Substitutions in a minibinder against a bacterial DjlA N-terminal domain-containing protein

The target was a bacterial co-chaperone DjlA N-terminal domain-containing protein, possibly a single domain of it: MLSEEKKILLLLHLIIFNYHGLDESERKLLIDLAAKHDAEEELTWAYSMMGNDYYSSHENIHNWFNERIKEIGTEKKLSYLSTVWQASVSKGFISEMEATAMLKIAHNWGIQKELLTLIRKK

The starting design was an 86-residue minibinder: MSRRERYDLPVRANGRDVVLRIELTDEDVDRLREFSDDEVRRFGDAVPESDMMLEVLADPLGKALFDIALMGPGALSELRRARRRR

In silico complex, binder last:
């Protein structure tokens, strides 16, 4: 994977999981994900993007994605969100805000119907 | 304005047992309990085809109703039985 792709993957997981604060299983999941993709530096970078300022971090992250997602096709966009969905299911709980956050991102990316089809047909 | 309370609903996803965590006021929960299973299903089918999807997801009641519709028919029964997570 390219470093840009690793950054997209890790930052996406982080912003969706951290909505209510990360628990221990979510932190371990992120560490394991980074190790699987040789992306430990990109995980460290993703944490730096989140920072402690909720409003400032959200705007910066939104702008970062918007600049990069325009050149990525629907199949790749769906692959990123599908990976987060599978991770959410595997940790044993899904918050309403995680599901909504994924749907709002999918809408911004123009793939909300594709994501809903995937979620419903598991 | 009533305080939002947490409800943990057992549901199925990807062939697994998972917990759907929702936060709603008592008033919103009472409103959700008034929906029939058929009304919830029709709501869930209609929202993705609507130009109003983001507006529905911005409202806490609409968001919760859609999450329940998305996770399957058992979730509403669990909500009717559910006690607040403390």
């Amino acid at each position: 994977m390219l470093s840009e792709e690793k950054k997209i993957l890790l930052l996406l997981h982080l912003i969706i999981f951290n909505y209510h604060g990360l628990d221990e299983s979510e932190r371990k999941l992120l560490i394991d994900l980074a190790a699987k993709h040789d992306a430990e530096e990109e995980l460290t970078w993703a944490y730096s993007m989140m920072g402690n300022d909720y409003y400032s971090s959200h705007e910066n992250i939104h702008n970062w994605f918007n600049e990069r997602i325009k050149e990525i096709g629907t199949e790749k966009k769906l692959s990123y969100l599908s990976t987060v969905w599978q991770a959410s299911v595997s940790k044993g709980f899904i918050s309403e805000m995680e599901a909504t956050a994924m749907l709002k991102i999918a809408h911004n990316w123009g793939i909300q119907k594709e994501l809903l089809t995937l979620i419903r047909k598991k | 304005m009533s305080r939002r309370e947490r409800y943990d609903l057992p549901v199925r996803a990807n062939g697994r047992d998972v917990v759907l965590r929702i936060e709603l006021t008592d008033e919103d929960v009472d409103r959700l309990r008034e929906f029939s299973d058929d009304e919830v299903r029709r709501f869930g089918d209609a929202v993705p085809e609507s130009d109003m999807m983001l507006e529905v997801l911005a409202d806490p009641l609409g968001k919760a109703l859609f999450d329940i519709a998305l996770m399957g028919p058992g979730a509403l029964s669990e909500l009717r039985r559910a006690r607040r997570r403390r």

The site comprised a short target strand, Phe93 to Ser95, and the helices on either side. The binder's second strand paired with that strand and lay against target Val89, while its second, third and fourth helices covered a surface running from target Glu96 to Arg120, including the nonpolar Leu103, Leu116 and Ile119. All structures and outcomes here come from a prediction model, and real binding may differ.

The first mutant combined I22L in the second strand with K63R in the fourth helix, and it ranked far higher than the start. Leu22 only grazed target Glu96, as isoleucine had. Arg63 kept lysine's salt bridge to Glu96 but gave up its packing against target Met97 and Thr100, and binder Leu70 gained contact with target Leu116. These shifts hardly explained so large a gain, and neither substitution could be credited alone. Both were carried forward in the running best.

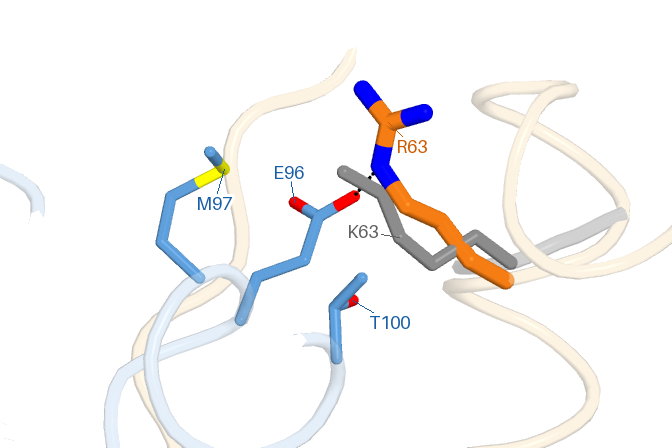
K63R is shown with the old side chain in gray, the new one in orange, and target Glu96, Met97 and Thr100 in blue. Here and below, any dashes link polar atoms that lie close in one sampled model; some don't hold up in repeat predictions, and the text doesn't count them.

With R63P, predicted affinity decreased sharply. The salt bridge to target Glu96 disappeared, leaving proline just brushing Thr100, and binder Val18, Leu70 and Met71 each lost a nonpolar contact. Proline lacks the amide hydrogen that a helix uses for hydrogen bonding, so it may have disturbed the fourth helix as well as removing a charge.

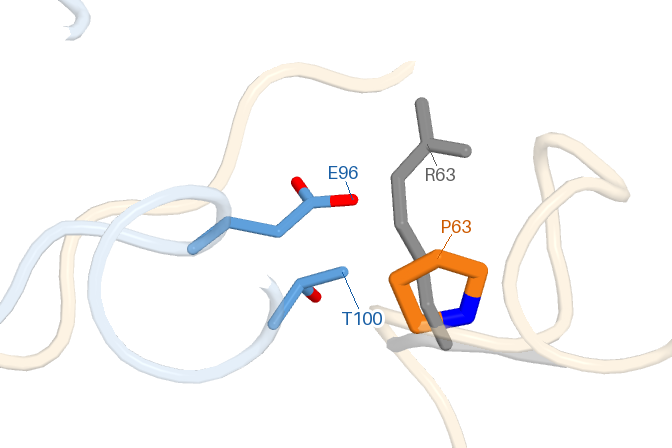
R63P is shown beside target Glu96 and Thr100.

A58D, in the third helix, increased predicted affinity and was kept. Alanine had made no consistent contact with the target, whereas aspartate formed a salt bridge with target Lys104. Binder Leu70 also gained a backbone hydrogen bond to target Lys122, although binder Arg4 lost its salt bridge to Glu96. Giving an idle position a complementary charge probably accounted for the gain.

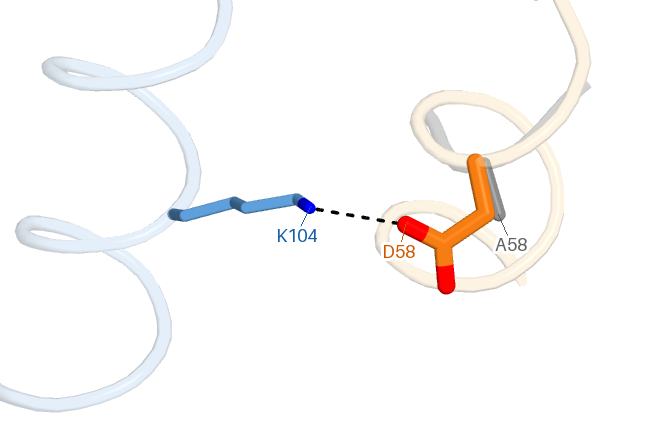
A58D is shown with target Lys104.

The next mutant paired R63Y with M71S, both in the fourth helix, and ranked far lower than the running best. Tyrosine lay against target Glu96, Met97 and Thr100 but could not replace arginine's salt bridge. Serine lost the contact that methionine had made with target Trp85. Either loss could have been responsible, and this pair alone could not separate them.

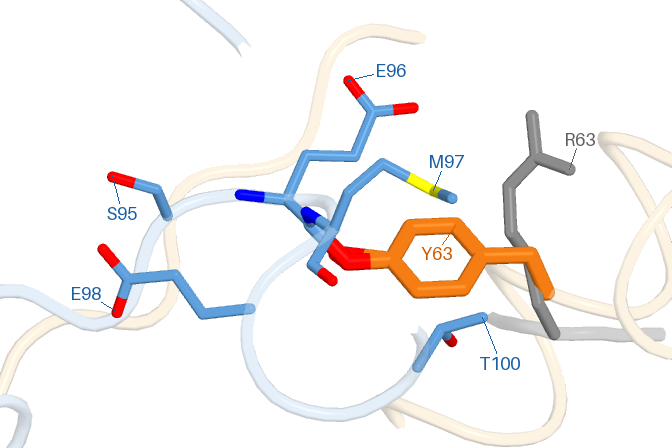
R63Y is shown against the target segment from Ser95 to Glu98, along with Thr100.

M71Q ranked lower. Where methionine had rested against target Trp85, glutamine only skimmed Trp85 and Ile94, and the hydrogen bond between binder Leu70 and target Lys122 was lost. The two side chains have similar reach, which suggested that a polar amide was a poorer partner than a thioether for this aromatic and aliphatic patch.

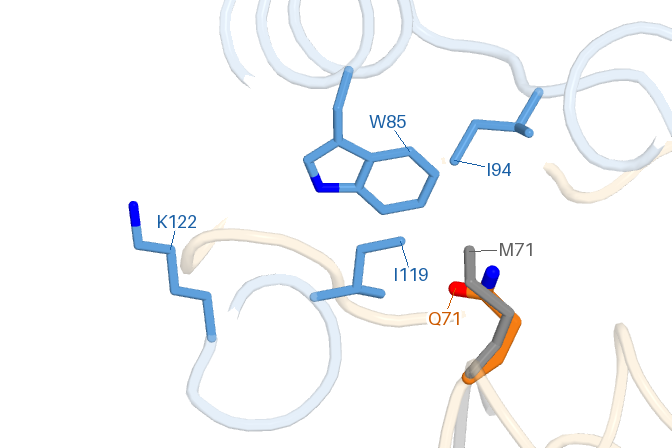
M71Q is shown among target Trp85, Ile94, Ile119 and Lys122.

R63V decreased predicted affinity. Valine still touched target Glu96, but the salt bridge was gone, and binder Asp67 now sat close to that same carboxylate. Binder Arg4 regained its own bridge to Glu96, evidently without making up the difference. Arg63 may therefore have served both to pair with Glu96 and to offset a nearby like charge.

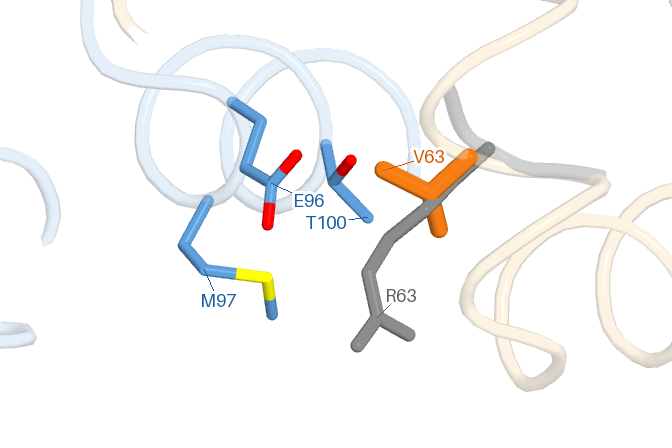
R63V is shown near target Glu96, Met97 and Thr100.

On its own, M71S caused a large decrease in predicted affinity. Serine lost target Trp85 and found no lasting partner. Being short as well as polar, it plausibly left bare a patch that glutamine had at least reached. This substitution was enough to account for the earlier fall with R63Y and M71S, so the effect of tyrosine remained unknown.

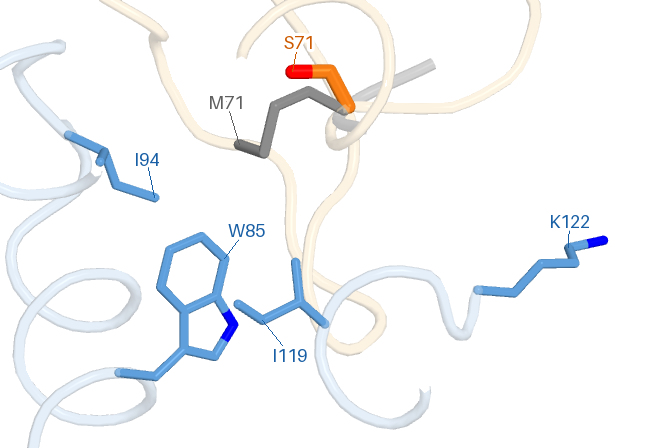
M71S is shown among target Trp85, Ile94, Ile119 and Lys122.

The G44A mutant, altered in the second helix, ranked lower. Glycine had made a backbone hydrogen bond to target Arg120, whereas alanine made only glancing contact with that residue. Alanine usually suits a helix better than glycine, so the cost more likely arose at the interface, perhaps from a small change in how the backbone met Arg120.

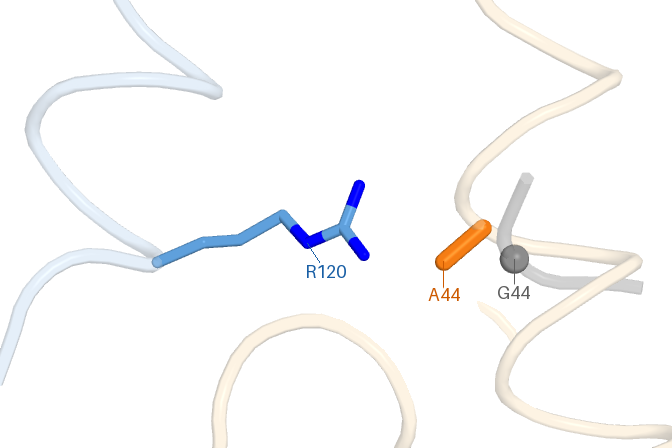
G44A is shown next to target Arg120.

Predicted affinity decreased with L22F in the second strand. Leucine and phenylalanine both lay against target Glu96. Elsewhere, binder Leu20 gained contact with target Ile94, and binder Leu70 lost its hydrogen bond to Lys122. The bulkier ring may have been harder to accommodate, but the contacts offered no clear explanation.

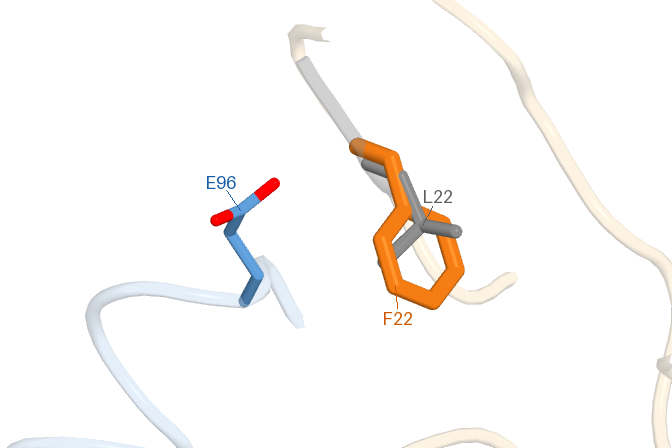
L22F is shown beside target Glu96.

M53S, in the third helix, ranked far lower. Methionine had stretched across target Leu103, His107 and Gln112, while serine scarcely reached His107. Contacts shifted farther away too, including loss of the hydrogen bond between binder Gly44 and target Arg120. A long, flexible, nonpolar side chain seemed important for seating this helix on the target.

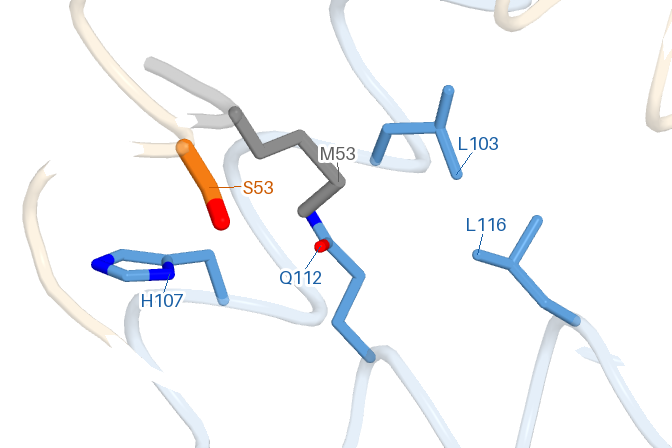
M53S is shown with target Leu103, His107, Gln112 and Leu116.

V19L left predicted affinity essentially unchanged, and the running best retained valine. Both residues made backbone hydrogen bonds to target Gly92 and Ile94 and leaned on the ring of Phe93. Strand pairing is a main-chain interaction, which probably explained why either aliphatic side chain would serve.

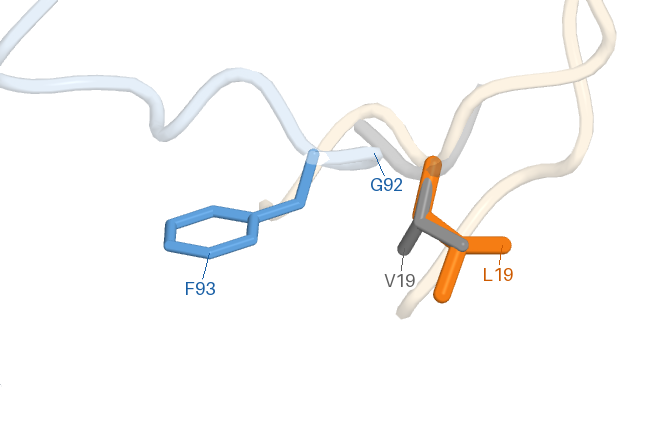
V19L is shown alongside target Gly92 and Phe93.

At the neighbouring position, V18G decreased predicted affinity steeply. Valine had nestled against target Val89, Gly92, Phe93 and Ile94, where the helix turns into the strand. Glycine kept only a marginal contact with Val89, and binder Arg16 lost its hold on that residue. Removing the branched side chain likely emptied a nonpolar corner and loosened the binder's strand as well.

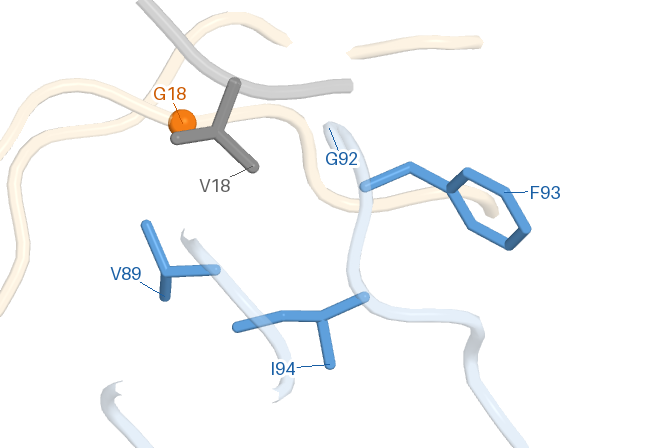
V18G is shown with target Val89, Gly92, Phe93 and Ile94.

A mutant carrying R16A and R63N ranked lower. In the second strand, alanine gave up most of arginine's contact with target Val89. Asn63 exchanged the Glu96 salt bridge for a hydrogen bond to target Thr100, and binder Asp67 again lay close to Glu96. The resemblance to R63V suggested a cost from the missing charge, though R16A could also have contributed.

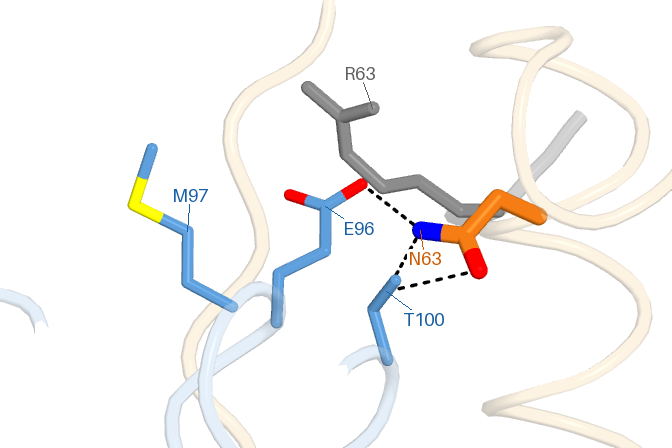
R63N is shown near target Glu96, Met97 and Thr100.

D67I, in the fourth helix, ranked higher and joined the running best. Aspartate had made little contact with target Glu96 and Ala99, whereas isoleucine packed against both, and binder Leu57 gained contact with target Thr100. The likely benefit was twofold: an acid was removed from beside another acid, and a nonpolar side chain covered the alanine methyl and the aliphatic part of the glutamate.

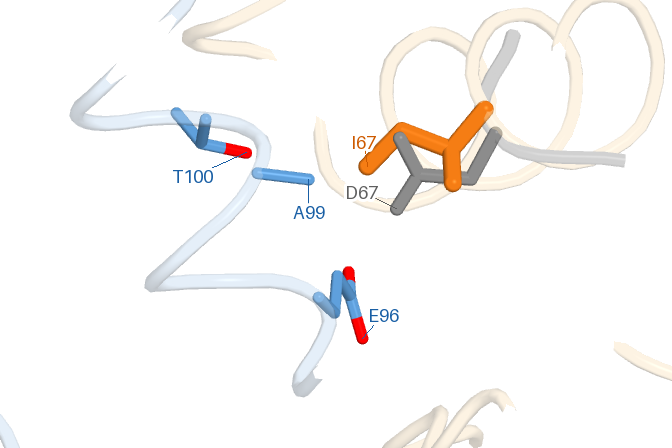
D67I is shown with target Glu96, Ala99 and Thr100.

Together, G44T and L57D greatly decreased predicted affinity. Thr44 kept the backbone hydrogen bond to target Arg120 and added packing against it, so a side chain here did not necessarily break that bond. In the third helix, Leu57 had covered target Thr100, Leu103 and Lys104, but aspartate abandoned them and hydrogen bonded to target Tyr19. The salt bridge between binder Asp45 and target Arg120 also went. Placing a carboxylate on a largely nonpolar surface was a plausible cause, but neither substitution was tested alone.

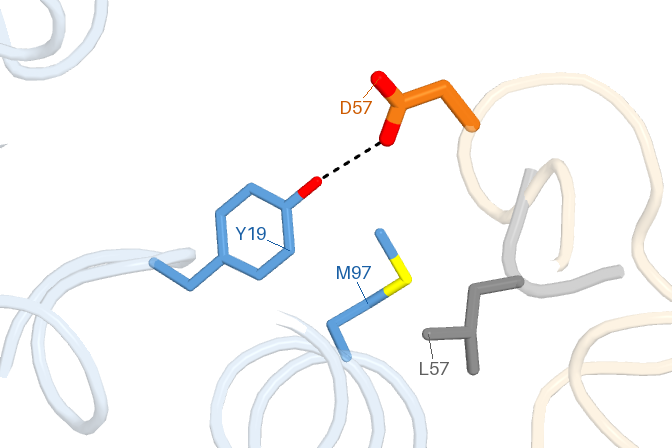
L57D is shown with target Tyr19 and Met97, with the old binder superimposed on the new pose.

R21K ranked about level with the running best and was not kept. Lysine reproduced arginine's packing against target Phe93 and Ser95 and its backbone hydrogen bonds to Ile94 and Glu96, as might be expected of another long, basic residue. Binder Leu70 and Met71 lost their backbone hydrogen bonds to target Lys122 at no evident cost, suggesting that these bonds to the end of the chain mattered little.

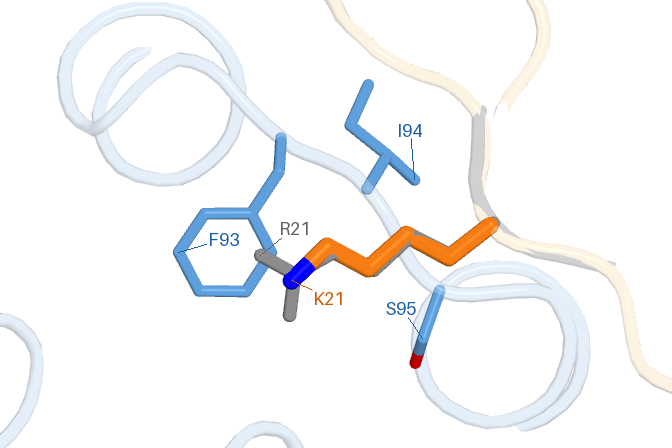
R21K is shown along target Phe93, Ile94 and Ser95.

E23T made no appreciable difference to predicted affinity, and glutamate stayed. Either residue made a backbone hydrogen bond to target Glu96, so this part of the second strand appeared to contribute mainly through its main chain.

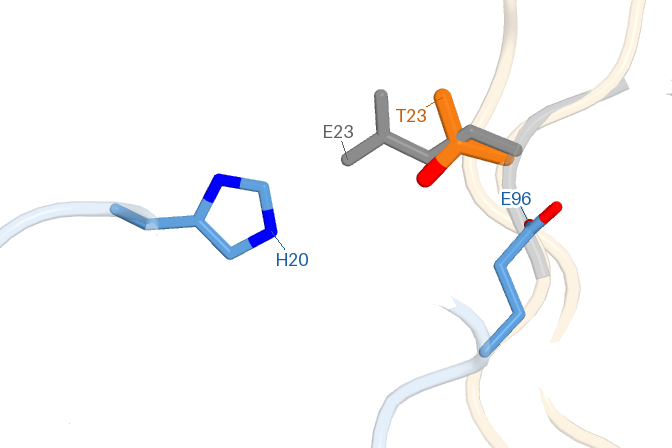
E23T is shown with target His20 and Glu96.

The best design overall carried I22L, K63R, A58D and D67I. It ranked far higher than the start, and its interface was predicted with confidence. Its sequence was: MSRRERYDLPVRANGRDVVLRLELTDEDVDRLREFSDDEVRRFGDAVPESDMMLEVLDDPLGRALFIIALMGPGALSELRRARRRR

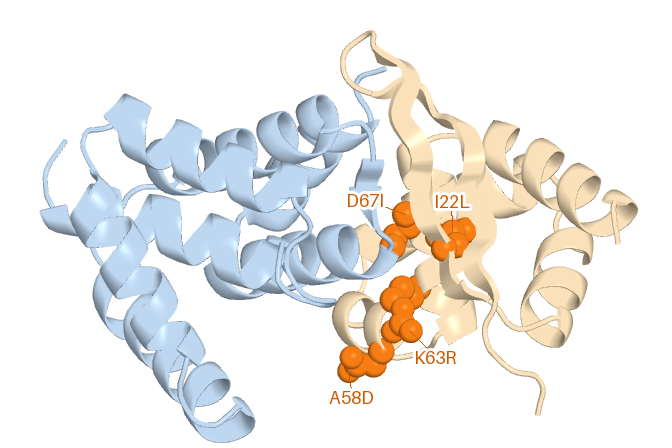
The final complex is shown with the target in pale blue, the binder in pale orange, and side chains that differ from the start as orange spheres.

Against this target, the predictions favored a binder that paired a strand with target Gly92 to Glu96 and covered the adjoining surfaces with nonpolar side chains. The clearest anchors were binder Val18 beside target Val89, Met53 across target Leu103, His107 and Gln112, and Met71 against target Trp85. Isoleucine at binder position 67 extended that cover to target Ala99, and Leu57 probably contributed too. Complementary charges were favored alongside them, with binder Arg63 facing target Glu96 and Asp58 facing target Lys104. Glycine was preferred to alanine at binder position 44 and leucine to phenylalanine at 22, while positions 19, 21 and 23 tolerated the substitutions tried, all of which preserved their backbone hydrogen bonds. The changes to avoid, by these predictions, were shrinking the nonpolar anchors or making them polar, leaving an acid at position 67 next to target Glu96, and removing the positive charge at 63, above all with proline.